A phenylalanine on a surface loop sits at the heart of this site on an L7Ae/L30e/S12e/Gadd45 family ribosomal protein from a Nanoarchaeota archaeon. The binder is a nanobody, numbered sequentially along its chain. Every structure and change in binding described here is computed from modelled interfaces, not measured.

Target: MSLTELKKALKEKTITFGTEKTLKMLRDGKAKKVFISSNCPEATKETIEYYVKLNNIDLIKLRIPNDEIGLTCKKQFGISVLCY

Starting nanobody: QVQLVESGGGVVQTGDSLMLSCTVSGHTFSTYDMGWFRQTPRKQREFVAAILRRGGIAIYGNSVKGRFTVSRDNAKNMVYLRMNSLKPEDTAVYFCAVIADASSPDELLEGAAYWGQGTQVTVSS

Predicted complex (target, then binder):
Amino acid sequence: MSLTELKKALKEKTITFGTEKTLKMLRDGKAKKVFISSNCPEATKETIEYYVKLNNIDLIKLRIPNDEIGLTCKKQFGISVLCY
Amino acid sequence: QVQLVESGGGVVQTGDSLMLSCTVSGHTFSTYDMGWFRQTPRKQREFVAAILRRGGIAIYGNSVKGRFTVSRDNAKNMVYLRMNSLKPEDTAVYFCAVIADASSPDELLEGAAYWGQGTQVTVSS
């Protein structure tokens, strides 16, 4: 379910990858949906949760780690946070 | 939680070699890309080297390429940085970190999480 949603977003949306870029999108009111990895750092998760709640944005907590998200997104590195 | 402890820093002479170690606690070590960074008092932390979780691929900053070698031992949860041909401009506090996300090499610093406390390297003329 949630991995399918990520794969659909990869096909249909312009994705912003990374924690800092996603936080900037959230602060600027430009994020519509945020995905985080199962092993997302706790401090990062808490900060993301604060902003998504403040801005009423959907947060998808993926059940796969950053390593596998990176592979799914065809990135050389792991991905813990992404948004559109 | 993940904790990182750097060791091996010290005072050395120009041209010397030094090996830094980073011990990483936690079960997530094998899923993370790992990095070394450094900082002088007047500058932001800069990227030094990274070792990816898969394939043993190493990435180096331009100023250290050919002189530094990064490696990891997943069985021991250790990351190493061997620094050869040290120069005074290598003087810095060296940090080990987990690289939690990046989409390109330019993003390695901003993708770093779970920082160690740092170890000082001082290279005398």
């Amino acid at each position: 379910m949630s991995l399918t949603e990520l794969k659909k977003a990869l096909k249909e949306k312009t994705i912003t990858f990374g924690t800092e870029k996603t936080l900037k999108m959230l602060r600027d009111g430009k994020a519509k949906k945020v995905f985080i990895s199962s092993n997302c750092p706790e401090a990062t998760k808490e900060t993301i949760e604060y902003y998504v709640k403040l801005n009423n944005i959907d947060l998808i907590k993926l059940r796969i780690p950053n390593d596998e998200i990176g592979l799914t997104c065809k990135k050389q590195f792991g991905i813990s946070v992404l948004c559109y | 939680q993940v904790q990182l402890v750097e060791s091996g820093g010290g005072v050395v002479q120009t041209g010397d070699s030094l090996m830094l170690s980073c011990t990483v606690s936690g079960h997530t070590f094998s899923t993370y890309d790992m990095g070394w960074f450094r900082q002088t008092p007047r500058k932001q932390r800069e990227f030094v080297a990274a070792i990816l979780r898969r394939g043993g691929i190493a990435i180096y900053g331009n100023s250290v390429k050919g002189r530094f070698t990064v490696s990891r031992d997943n069985a021991k949860n250790m990351v190493y940085l061997r620094m050869n041909s040290l120069k005074p401009e290598d003087t810095a506090v060296y940090f080990c970190a987990v690289i939690a996300d990046a989409s390109s090499p330019d993003e390695l610093l901003e993708g770093a999480a779970y920082w160690g406390q740092g170890t000082q390297v001082t290279v005398s003329s």

That phenylalanine, target F77, is surrounded by binder L52 and I59 from CDR2 and A102, P105 and L108 from CDR3. Binder D101 hydrogen-bonds to target T19 and V81, while salt bridges join binder R53 and R54 to target D67, and binder E107 to target K21. Each variant is compared with the template, the best design so far.

The first variant changes A to L at position 102 and S to Y at position 104, and ranks lower. In the template, A102 lies against target F77 and bonds backbone to backbone with target G78, while S104 only grazes F77. The variant cannot be placed reliably; leucine may be too large for so close an approach.

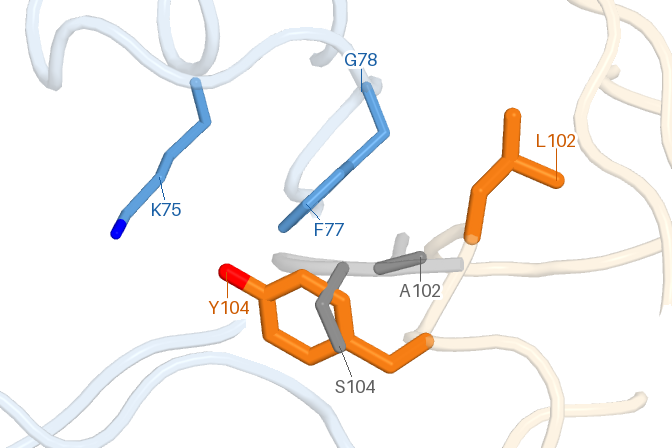
A to L at 102 and S to Y at 104 near target F77 and G78, with old side chains gray, new ones orange and target residues blue. Only one of the repeated predictions is pictured each time, with dashes for its possible hydrogen bonds; the description keeps to bonds found in a majority of the models.

Changing D to Q at position 33, S to W at 103 and S to G at 104 gives a poorer predicted binder. D33 in CDR1 normally bonds to the backbone of target G78, and S103 rests on target K75. With no dependable pose, the cause stays open.

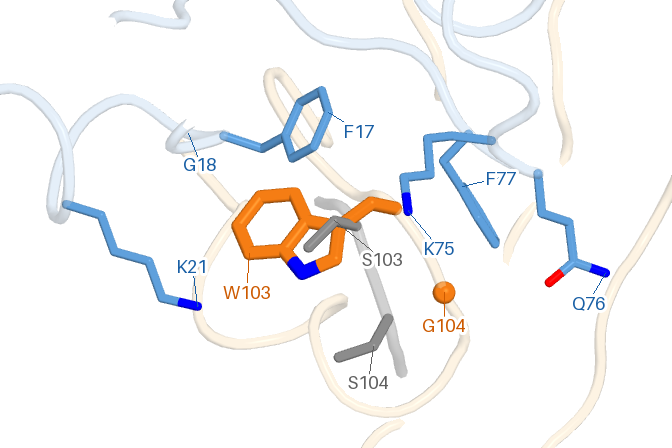
S to W at 103 and S to G at 104, beside target K21, K75 and F77.

With I to L at position 57 and Y to P at 114, predicted affinity decreases. Either residue at 57 just brushes target Q76, but proline gives up most of the tyrosine's packing on target P41, making it the likelier cause. Binder R53 and D101 also lose bonds to the target backbone.

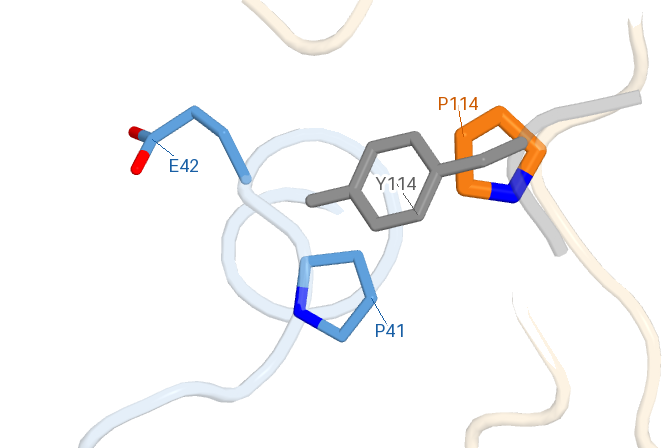
Y to P at 114, with target P41 and E42.

Substituting I to M at position 59, S to F at 104 and E to W at 107 is disfavored by the calculation. M59 and F104 both touch target F77, but W107 trades the salt bridge to target K21 for contact with G18. The nanobody shifts and its CDR1 hydrogen bonds rearrange, so the added hydrophobic surface apparently does not repay what is disturbed.

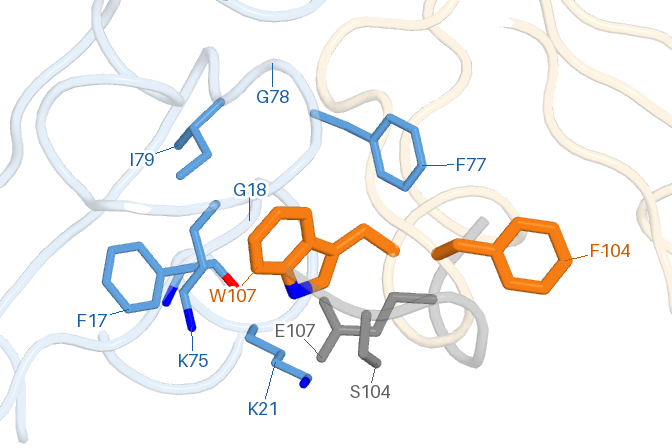
E to W at 107 and S to F at 104, near target G18, K21 and F77.

R to Q at position 54 with D to H at 101 ranks far lower. No convincing complex emerges, but the substitutions remove both the charge that pairs with target D67 and the carboxylate that bonds to target T19 and V81. Aspartate is a compact acceptor for backbone amides, a role histidine probably fills badly.

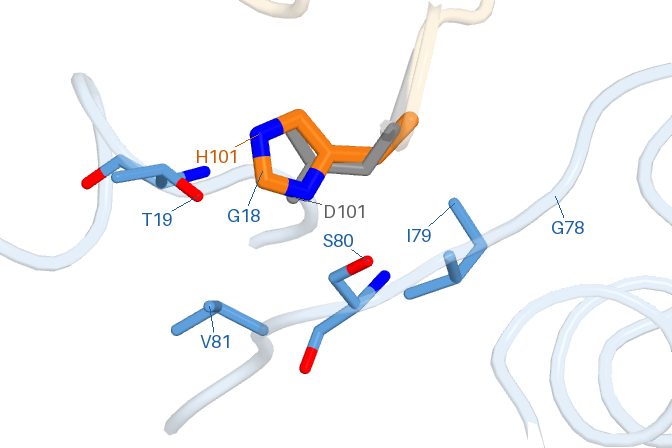
D to H at 101, laid onto the template's pose, with target T19, S80 and V81.

Next come T to M at position 31, Y to Q at 32 and A to Y at 102, and the variant comes out behind in the prediction. The template sets T31 against target D67 and Y32 against target N39 and N66. The new arrangement is uncertain, though losing the ring at 32 and crowding 102 are both plausible costs.

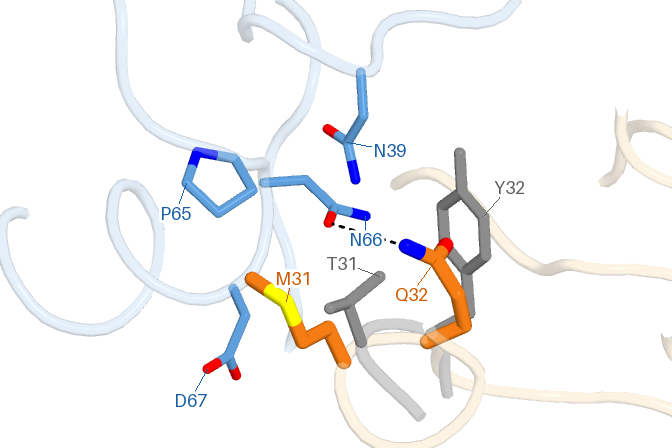
T to M at 31 and Y to Q at 32, facing target N39, N66 and D67.

The variant with R to K at position 54, D to N at 101 and A to P at 102 ranks lower. Its pose is unresolved. Lysine keeps the charge for target D67, but asparagine neutralizes the group facing target T19, and proline lacks the amide hydrogen that may be needed to pair with target G78.

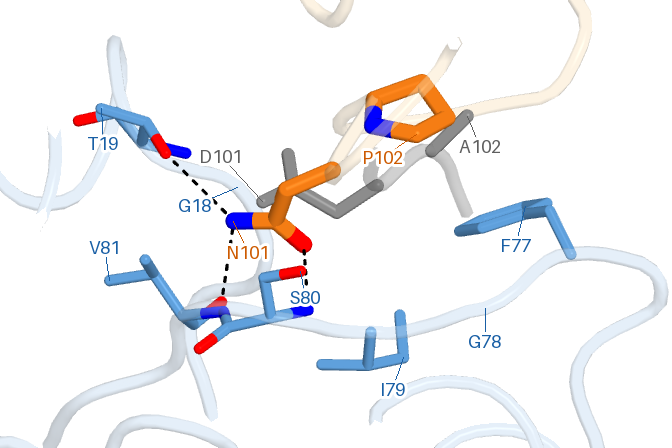
D to N at 101 and A to P at 102, with target T19, G78 and V81.

For Y to N at position 32, D to Y at 33 and E to R at 107, predicted affinity decreases. N32 scarcely reaches target N39 and N66, and Y33 replaces a hydrogen bond with packing on target D67, F77 and G78. R107 puts a positive charge beside target K21, presumably turning attraction into repulsion, and binder L108 comes off F77.

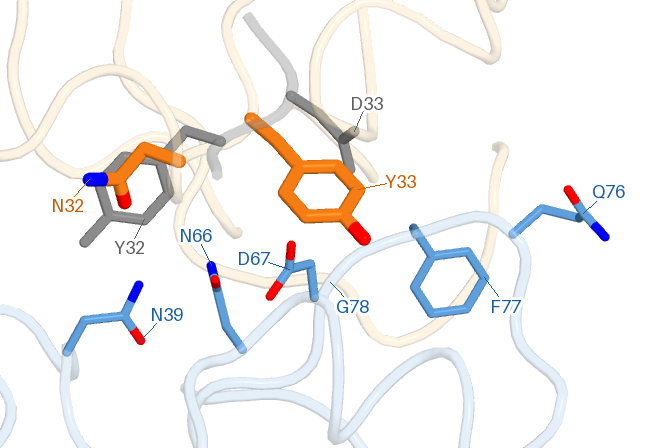
D to Y at 33 and Y to N at 32, near target N39, N66 and G78.

D to N at position 33 with S to P at 103 leaves predicted binding about level, and the template stays. N33 bonds to the backbone of target F77 instead of G78, while P103 leaves target K75 for F17, G18 and I79. Gains and losses across the interface seem to cancel.

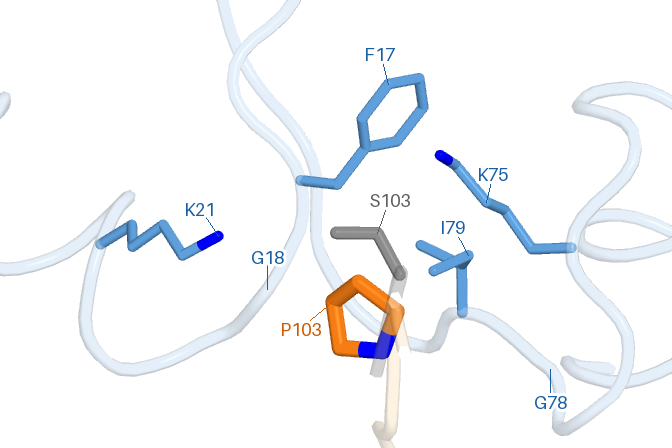
S to P at 103, among target F17, G18, K75 and I79.

Y to R at position 32 and S to R at 103 make a far poorer predicted binder. The model finds no trustworthy placement. The ring that lay on target N39 and N66 is gone, and an arginine at 103 may be repelled by target K75.

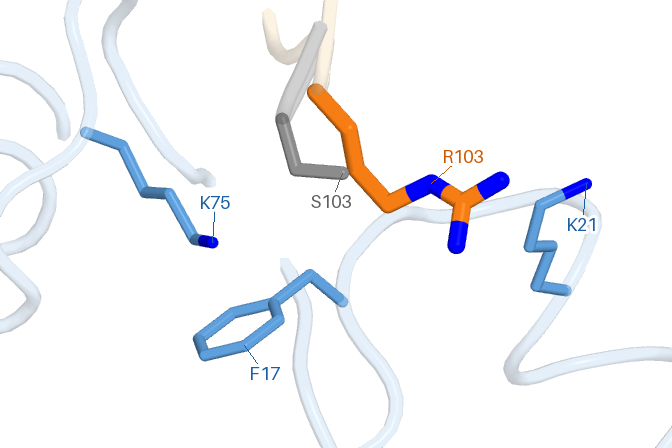
S to R at 103, with target F17, K21 and K75.

Y to F at position 32 with L to F at 108 ranks higher and becomes the template. F32 still packs against target N39 and N66 without tyrosine's hydrogen bond, and F108 takes over leucine's contact with target F77. Binder D33 and R53 lose bonds to the target backbone, and L52 leaves target Q76, so the contacts do not readily explain the gain. Better packing of ring against ring at F77 is one possibility.

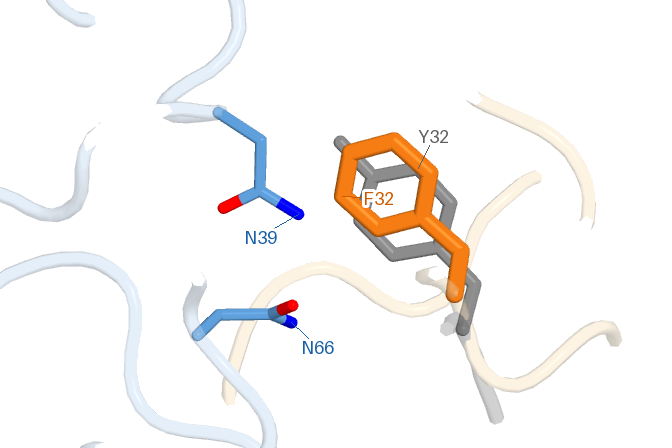
Y to F at 32, against target N39 and N66.

On that template, R to S at position 53, S to D at 103 and E to D at 107 come out ahead in the prediction, and all are carried forward. S53 holds target D67 by a hydrogen bond in place of a salt bridge, and D107 keeps the pairing with target K21. Where S103 had only glancing contacts, D103 forms a salt bridge with target K75. That is an appealing explanation, but binder T31 also gains packing on target P65 and D67, and D33 recovers its bond to target G78.

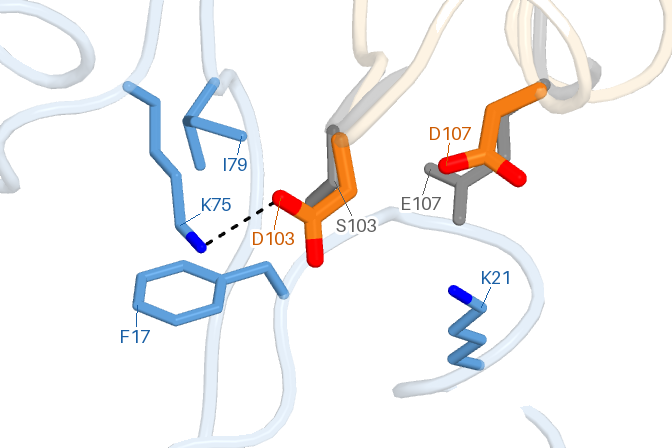
S to D at 103 and E to D at 107, with target K21 and K75.

With T to F at position 31, S to N at 104 and F to Y at 108, predicted affinity decreases sharply. The template's T31 bonds to target N39 and fits against P65 and D67, where a phenyl ring may lack room. A new hydroxyl beside target F77 could also be costly, but there is no reliable structure to consult.

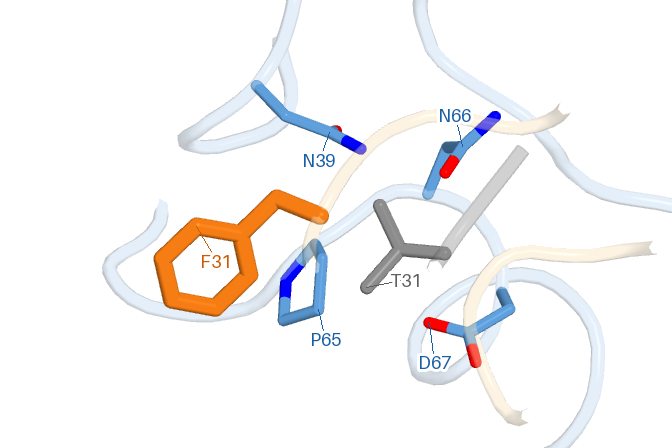
T to F at 31, near target N39, P65 and D67.

F to T at position 32 plus P to W at 105 is strongly disfavored by the calculation. The binding geometry is undetermined. Threonine probably covers less of target N39 and N66, and tryptophan replaces a compact residue that touches target F77 and may stiffen CDR3.

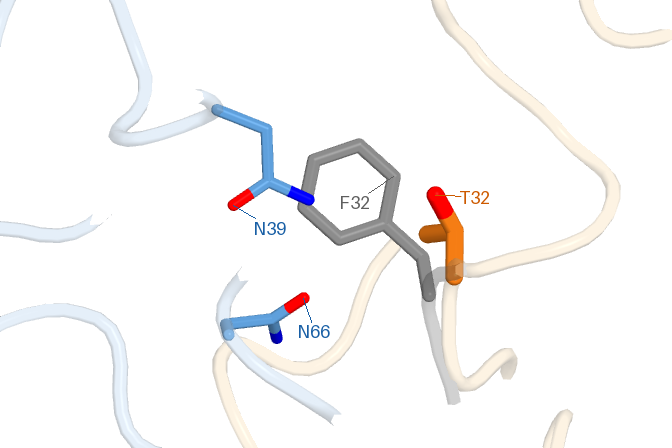
F to T at 32, laid onto the template's pose, with target N39 and N66.

Changing F to N at position 32 and A to T at 100 gives a variant that ranks lower. N32 exchanges the ring's packing for a hydrogen bond to target N66. T100 keeps most of alanine's contacts but loses the backbone-to-backbone bond with target S80. Binder D103 also loses packing on target K75, and Y114 its bond to target E42, suggesting a wider loosening of CDR3.

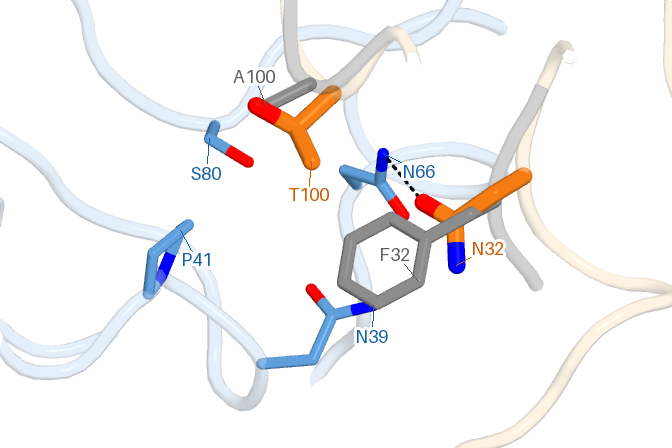
A to T at 100 and F to N at 32, with target P41, N66 and S80.

L to A at position 52, R to Q at 54 and D to H at 103 come out far behind in the prediction. In this template R54 lies on target L71 and bonds to the backbone of K75, Q76 and F77, whereas Q54 merely skims target D67. H103 gives up the salt bridge to target K75 for contacts with F17 and K21. A52 still reaches target F77, but binder A102 and P105 no longer do, so the grip on that loop appears to weaken from both sides.

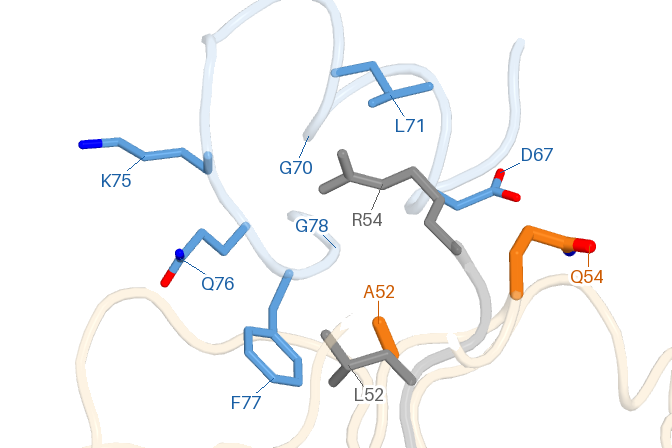
R to Q at 54 and L to A at 52, near target D67, L71 and F77.

F to I at position 32, S to A at 53 and I to H at 59 yield a much poorer predicted binder. It cannot be positioned with confidence. Losing the ring on target N39 and N66, the hydroxyl bonded to target D67 or the aliphatic contact with target F77 could each contribute.

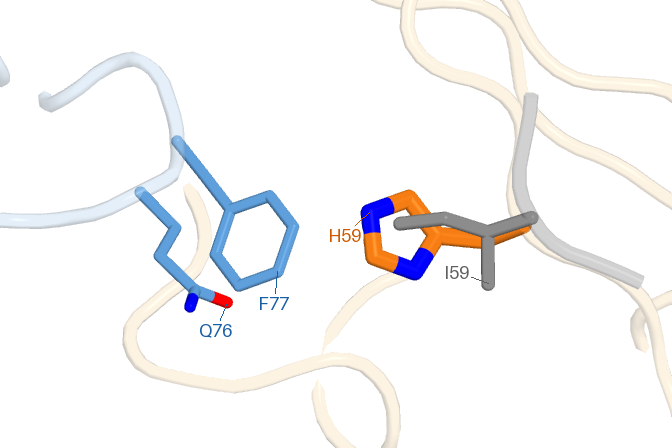
I to H at 59, beside target Q76 and F77.

The best design carries Y to F at 32, R to S at 53, S to D at 103, E to D at 107 and L to F at 108. It ranks far higher than the start, and its interface is predicted with moderate confidence.

Final nanobody: QVQLVESGGGVVQTGDSLMLSCTVSGHTFSTFDMGWFRQTPRKQREFVAAILSRGGIAIYGNSVKGRFTVSRDNAKNMVYLRMNSLKPEDTAVYFCAVIADADSPDDFLEGAAYWGQGTQVTVSS

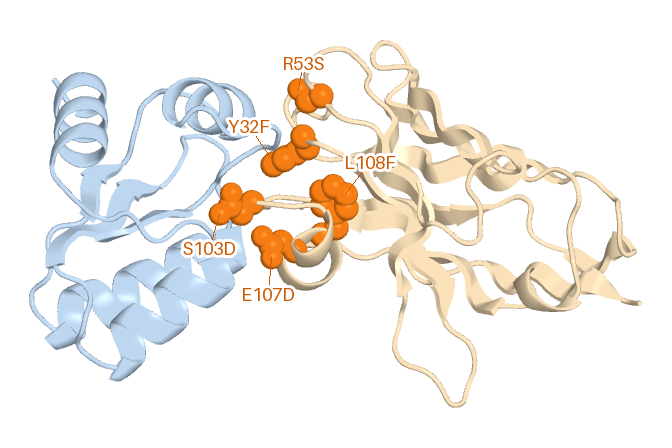
The final complex, with the target pale blue, the binder pale orange and side chains that differ from the start as orange spheres.

Because no substitution is tested alone, the preferences at single positions are inferences. The predictions favor a hydrophobic collar around target F77, built from binder L52, I59, A102, P105 and F108, with further aromatic rings at 32 for target N39 and N66 and at 114 for target P41. They also favor close bonding to the target's backbone, through alanines at 100 and 102, aspartate at 101 and arginine at 54. Acids at 103 and 107 suit target K75 and K21, and small hydroxyl-bearing residues at 31 and 53 suit the surface around target D67. The calculation disfavors variants that enlarge 100 or 102, drop the ring at 32, replace R54 or D101, or bring positive charge up to the target's lysines.